The target is a bacterial MaoC-like domain-containing protein.

Target sequence: MSNEVTLEELKTYEGKDLTPTDWFVIDQERIDRFADCTDDHQYIHVDPERMKDSEYGATIGHGFLSLSLMAGHGPPDFPELKGCLLSLNYGLDKVRFLNPVKVNSKVRYHTKILSVREKSPGHILLKTLKTMEIEGEEKPAFVAEALGMAVLA

Starting minibinder: GKKITEEMIDRFVDDLEKGEFSFAYRKYSEDDDDDYWEAFVLASYLFSRHKERDRDQMREILLSAFSEAEDEDSDELVDVVVEEYREIIQ

The predicted pose of the binder on its target:
């Protein structure tokens, strides 16, 4: 089954909120692996004993881990652009980290399509608003404007 | 710099109710002051979780938050938006 859309159909999604991702858990093992991958072993991320006495009571994930997990957690109803050969991360216009994510929190992403435009022939610039919800909290982990580039045949 | 006016908030709320985000996006994507952007984004996010999106409640939250923030600090403005949301929805 195909959920492919034309460029004109994709443009009708501007302003629409897509379906949130499934909930997932950010556990200590993932945080520790990200610390290893990034060389960021600040105690706030990797030292549960020290963090017991902090205002959070637990370790917190890296902000960039929360941002990076977008790559593997996309909205289930994101339309596929007909003729698309590949999609690349093009950039981020704005990012604001608003709330630390405590270890073992359940999180998910919300996506709103902000704009769709042909930047040059066969190169479609897609801007989305990404928000990481933390279960049980009104203040999300972050808000960001993400830029993707779809390259057409 | 810039002060958020009641007219700007009204236009943002109207655009959001129509499913458009373009006014607030264009306005604040060109500013260096992220405080305004994240407050509008946060308000939009909080009310997207509300099935019966209430234009007047969102307008009140934004007006209250910006009237209380004379020299905006990112954390202060965001926290005021959260507090006002809780009071109105409760």
């Amino acid at each position: 089954m195909s959920n492919e859309v034309t460029l004109e159909e994709l443009k009708t999604y501007e302003g629409k909120d897509l379906t949130p991702t499934d909930w997932f858990v950010i556990d200590q093992e993932r945080i520790d692996r990200f610390a290893d991958c990034t060389d960021d072993h600040q105690y706030i991320h990797v030292d549960p004993e020290r963090m017991k006495d902090s205002e959070y009571g637990a370790t917190i994930g890296h902000g960039f881990l929360s941002l990076s997990l977008m790559a593997g957690h996309g909205p289930p109803d994101f339309p596929e652009l007909k003729g698309c050969l590949l999609s690349l991360n093009y950039g981020l216009d704005k990012v604001r980290f608003l709330n630390p994510v405590k270890v073992n929190s359940k999180v998910r992403y919300h996506t709103k399509i902000l704009s769709v435009r042909e930047k040059s022939p066969g190169h479609i610039l897609l801007k989305t608003l990404k928000t990481m919800e933390i279960e049980g909290e009104e203040k999300p982990a972050f808000v960001a404007e993400a830029l993707g580039m779809a390259v057409l045949a | 710099g810039k002060k958020i006016t009641e007219e700007m908030i009204d236009r943002f709320v109207d655009d959001l109710e129509k499913g458009e985000f373009s006014f607030a996006y264009r306005k604040y994507s060109e500013d260096d002051d992220d405080d305004y952007w994240e407050a509008f984004v946060l308000a939009s996010y909080l009310f997207s979780r509300h099935k019966e999106r209430d234009r007047d409640q969102m307008r009140e939250i934004l007006l209250s938050a910006f009237s209380e923030a004379e020299d905006e600090d990112s954390d202060e403005l965001v926290d005021v938006v959260v507090e006002e949301y809780r009071e109105i929805i409760q």

All structures and binding outcomes here were computed, and none was measured in a lab.

With Y25->V and Y45->Q, the binder ranked below the starting design in predicted binding. Y25 had rested on the target's L114, while Y45, on the binder's third helix, had covered the target's H110, T131, E133 and P140. The variant had no reliable binding pose, perhaps because neither replacement offered a ring's broad surface.

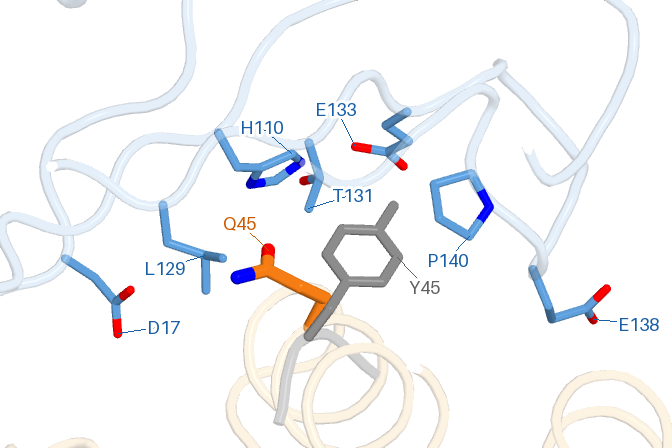
Y45->Q near the target's H110, T131, E133 and P140, with the old side chain gray, the new one orange and target residues blue. Here and below, any dashes link polar atoms that lie close in one sampled model; the description keeps to bonds found in a majority of the models.

Putting F21->W, D34->W, V41->H and S74->Y into the binder lowered its predicted affinity. F21 had lain against the target's K112, L114 and L129, and V41 against L129 and V143; the other two only grazed the target. No convincing pose emerged, and four larger side chains may have crowded the interface.

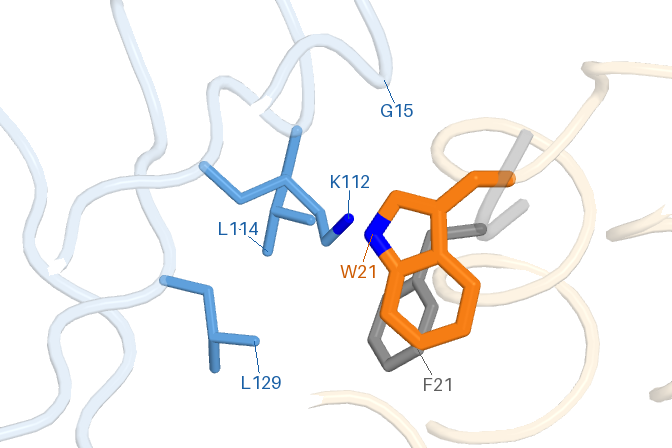
F21->W near the target's K112, L114 and L129.

Against the starting design, F21->L with L46->K lost on predicted binding. The pair removed a loop ring from beside the target's L114 and put a charge where L46 had touched the target's E138. Lysine might seem a natural partner for glutamate, but the binder found no dependable position.

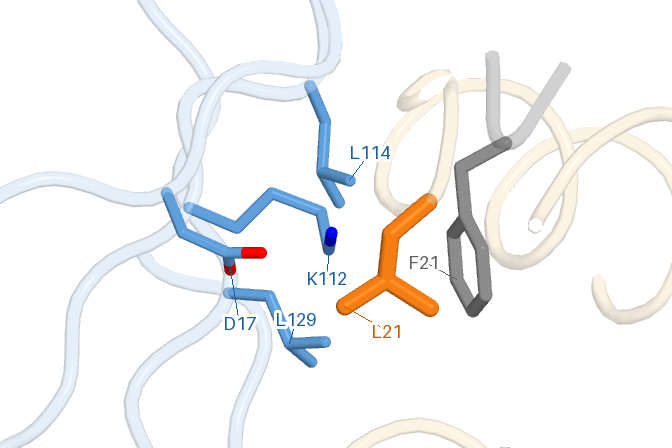
F21->L, overlaid on the earlier pose, near the target's K112, L114 and L129.

For the variant with F21->P, V41->A, L42->V and R49->K, predicted affinity improved, making it the best design so far. P21 kept the target's L114 and traded K112 and L129 for E14 and G15, possibly stiffening its loop too. The smaller A41 and V42 retained their contacts, while K49 kept the salt bridge to the target's E133 and added packing against H110. No single swap could claim the gain.

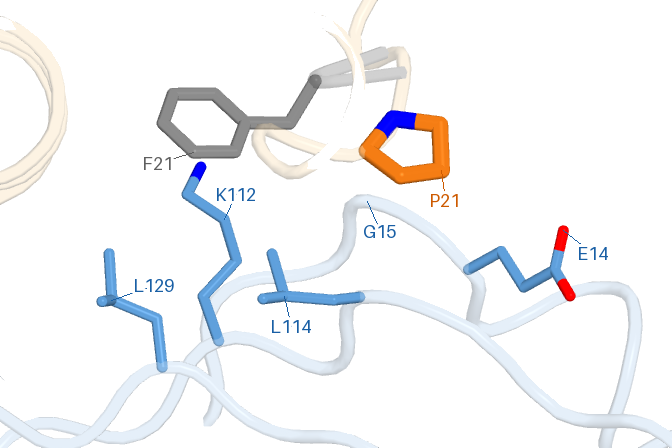
F21->P near the target's E14, G15, K112 and L114.

D33->E with R86->N made modelled binding about the same, and neither was kept. Position 33 had no lasting target contact either way. N86 only brushed the target's E138, where arginine had packed, and the binder's R53 lost its salt bridge to D17. Both contacts seemed dispensable.

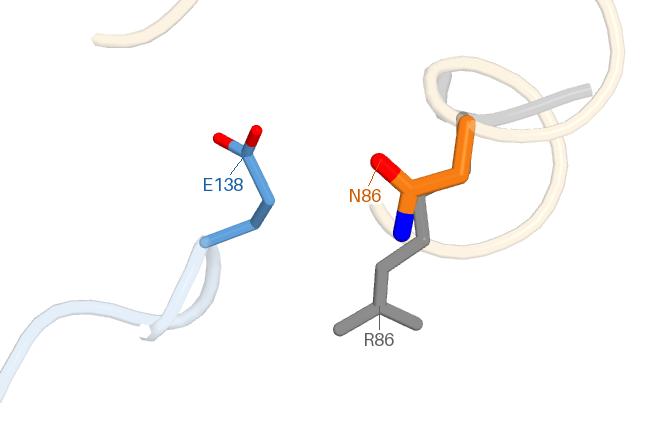
R86->N near the target's E138.

With P21->N, S22->Q, W37->Q and A41->W, the binder fell below the best design so far in predicted binding. N21 hydrogen-bonded to the backbone of the target's L114, and Q22 made only glancing contacts. Q37 gave up tryptophan's packing on the target's K94 and V143, while W41 touched both, plus L129 and E145. Moving the big ring one turn along the helix apparently did not compensate.

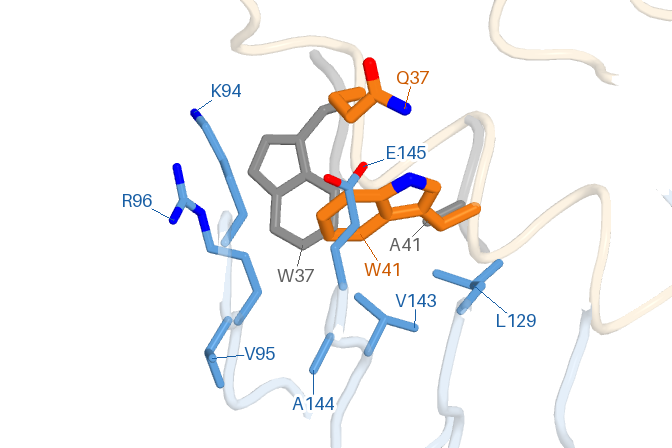
A41->W and W37->Q near the target's K94, L129, V143 and E145.

Introducing F23->M and W37->E reduced predicted affinity and left no credible pose. F23 had made no stable target contact, so W37 was the likelier cause. Glutamate would replace a ring suited to the target's V143 and the hydrocarbon stem of K94 with a negative charge near E145.

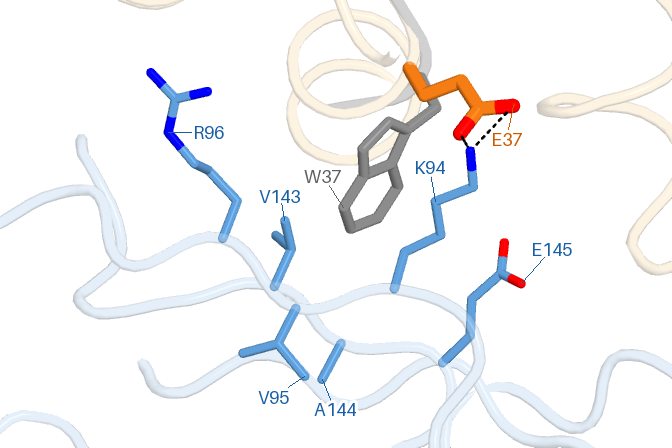
W37->E near the target's K94, V143 and E145.

Against the best design so far, R26->E, W37->E, E38->D and K49->E lost heavily on predicted binding, with no settled pose. R26 had no lasting hold on the target. The other swaps removed the tryptophan, shortened the acid paired with the target's R96, and set a like charge opposite its E133.

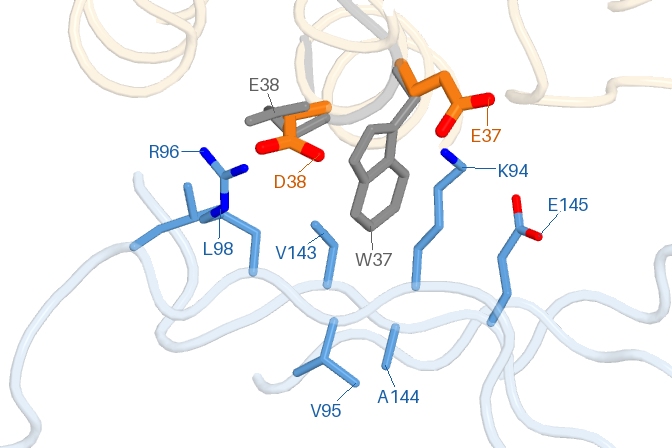
W37->E and E38->D, overlaid on the earlier pose, near the target's K94, R96 and V143.

For the variant with E20->I, A41->E, Y45->M and D75->S, predicted affinity declined sharply, and the pose became uncertain. E20 had only skimmed the target's G15, but D75 had formed a salt bridge with R96. Losing that pairing and the Y45 ring could both have hurt, as could a charge facing the target's greasy L129 and V143.

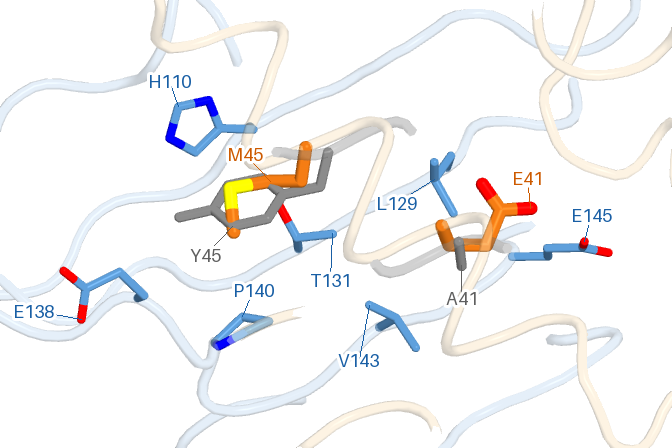
Y45->M and A41->E near the target's H110, L129, T131 and V143.

S74->D with D79->F made modelled binding weaker. Position 74 lost its faint touch on the target's R96, and position 79, on the binder's fifth helix, lost its salt bridge to K139. W37 gained contact with the target's A144, but the broken charge pair probably mattered more.

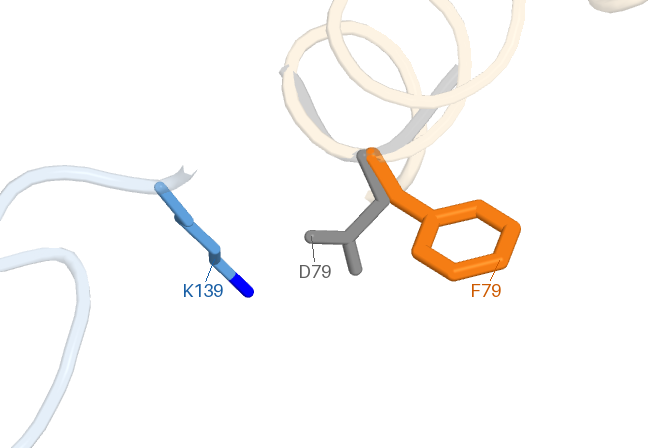
D79->F near the target's K139.

With S22->Q and D75->V, the binder ranked far below the best design so far in predicted binding and could not be placed reliably. S22 had only grazed the target's K112. Valine could not replace D75's salt bridge to the target's R96, a plausible but unisolated cause.

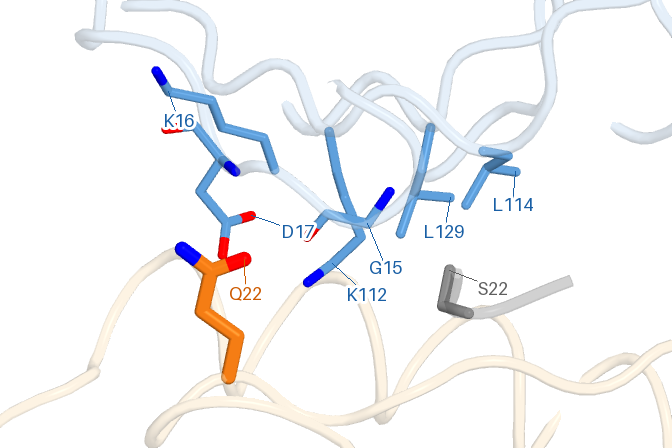
S22->Q, overlaid on the earlier pose, near the target's G15 and K112.

When F23->H and A41->V went in, predicted affinity held, and the best design so far stayed unchanged. Position 23 still made no regular contact, and valine met the target's L129 and V143 just as alanine had. Elsewhere, the binder's D34 paired with R96, and its V78 shifted from L98 to K139. Either small side chain seemed acceptable at 41.

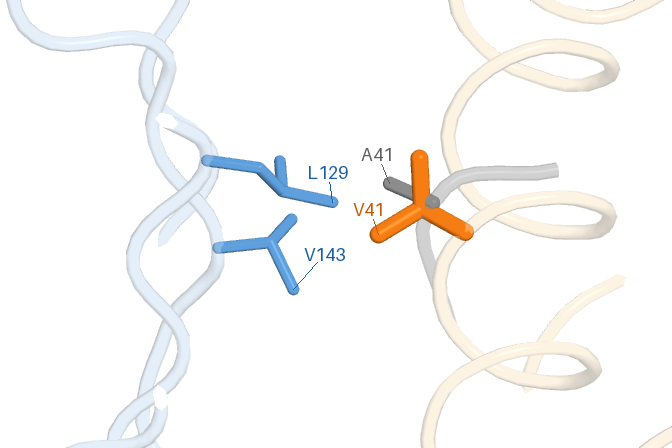
A41->V near the target's L129 and V143.

Against the best design so far, Y45->V with R86->N lost badly on predicted binding, leaving no trustworthy pose. R86->N had already appeared in a tie, which pointed to position 45. Valine was probably too short to span the target's H110, T131, E133 and P140.

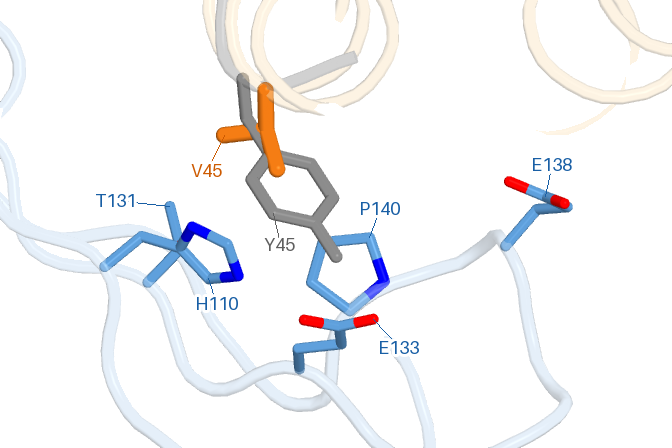
Y45->V near the target's H110, T131, E133 and P140.

For the variant with A41->I and L46->R, predicted affinity dropped steeply, with no clear pose. Isoleucine may have overfilled the space by the target's L129 and V143. Alternatively, position 46, beside the target's E138, may have needed its leucine, since both variants with a positive charge there lost.

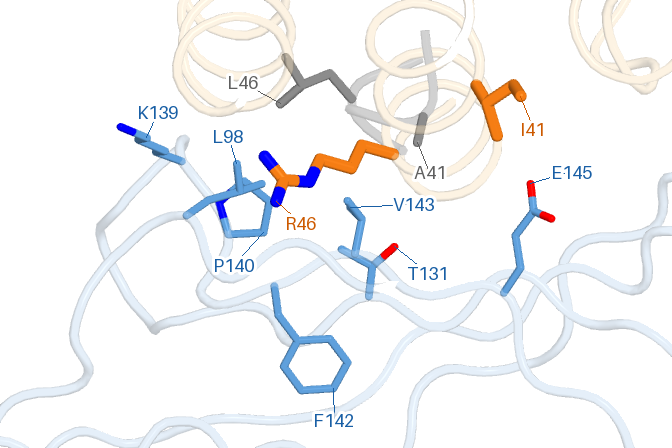
A41->I and L46->R, overlaid on the earlier pose, near the target's T131, P140 and V143.

W37->D with V78->F made modelled binding much weaker and the pose unreliable. Aspartate stripped the ring from the target's K94 and V143, echoing the earlier W37 replacements. Phenylalanine also added bulk where V78 had met the target's L98.

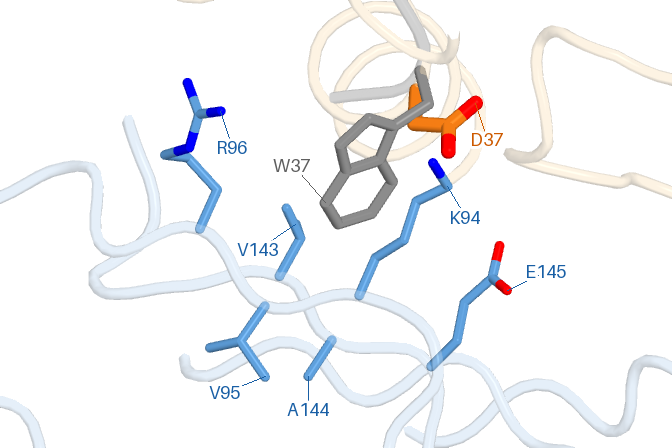
W37->D, overlaid on the earlier pose, near the target's K94, V143 and E145.

With W37->Q and Y45->H, the binder landed far below the best design so far in predicted binding. No firm pose survived the loss of both large rings from the third helix. The smaller, more polar replacements presumably covered too little of the target, from V143 across to H110.

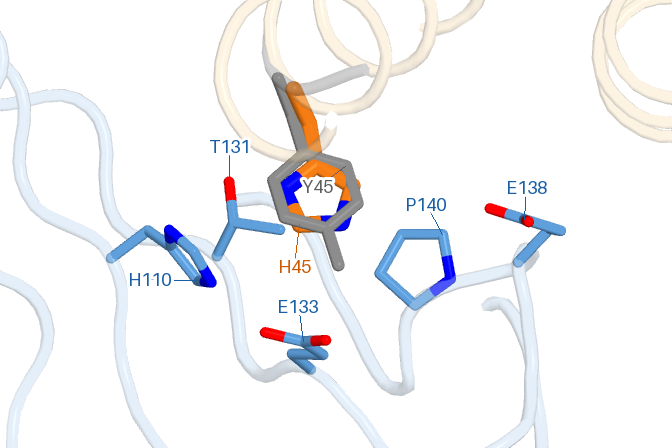
Y45->H near the target's H110, T131, E133 and P140.

Putting V78->A and D79->E into the binder raised predicted affinity greatly, and this became the best design so far. A78 let go of the target's L98, while E79 kept the salt bridge to K139 with a longer side chain. Elsewhere, the binder's G19, Y25 and E38 gained the target's K16, L129 and L98 respectively, while P21, V42 and R53 lost G15, P140 and D17. The binder may have settled into a better fit, though the contacts did not explain so large a gain.

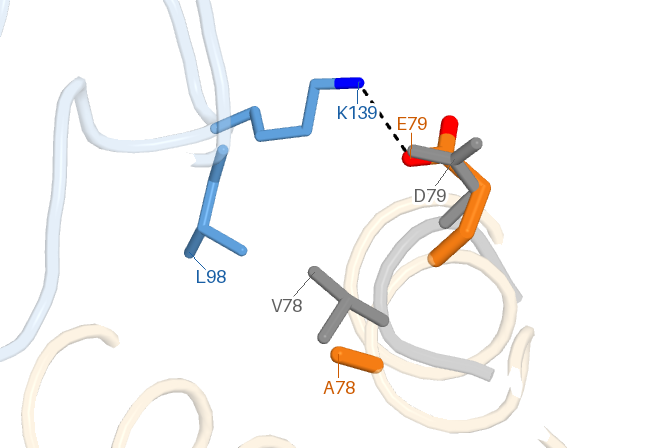
D79->E and V78->A near the target's L98 and K139.

Against the best design so far, G19->Q with D35->N won on predicted binding, and both were kept. Glycine had offered only a backbone hydrogen bond to the target's K16; glutamine packed against K16 and hydrogen-bonded to the backbone of D17. N35 gave up a salt bridge to the target's R96, and the binder's E38 lost L98. The new loop contacts plausibly outweighed those losses.

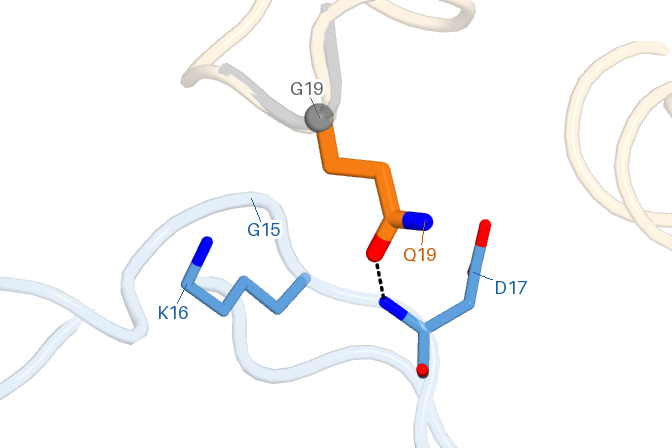
G19->Q near the target's G15, K16 and D17.

That variant was the best overall, with a confidently modelled interface and much better predicted binding than the start.

Final sequence: GKKITEEMIDRFVDDLEKQEPSFAYRKYSEDDDDNYWEAFAVASYLFSKHKERDRDQMREILLSAFSEAEDEDSDELAEVVVEEYREIIQ

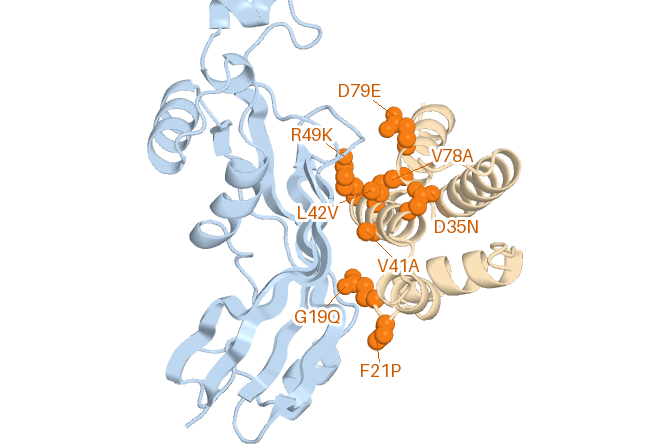
The whole final complex, with the target pale blue, the binder pale orange and side chains that differ from the start as orange spheres.

The predictions favored a binder that laid two large aromatic side chains across this target's strands: W37 over K94, V95, R96, V143 and A144, and Y45 over H110, T131, E133 and P140. Every variant replacing either one lost, though always alongside other swaps. Between them, position 41 suited alanine or valine against the target's L129 and V143, and nearby Y25 covered L114 and L129.

Around that core, the predictions favored complementary charges: binder acids at 34, 38 and 79 facing the target's K94, R96 and K139, and a base at 49 facing E133. The best design also had proline at 21, alanine at 78, and a glutamine at 19 reaching the target's K16 and D17. The changes to avoid, judging from these combined swaps, were shrinking the two main rings, adding bulk or charge at 41, putting a positive charge at 46, and removing the acid at 75 or 79.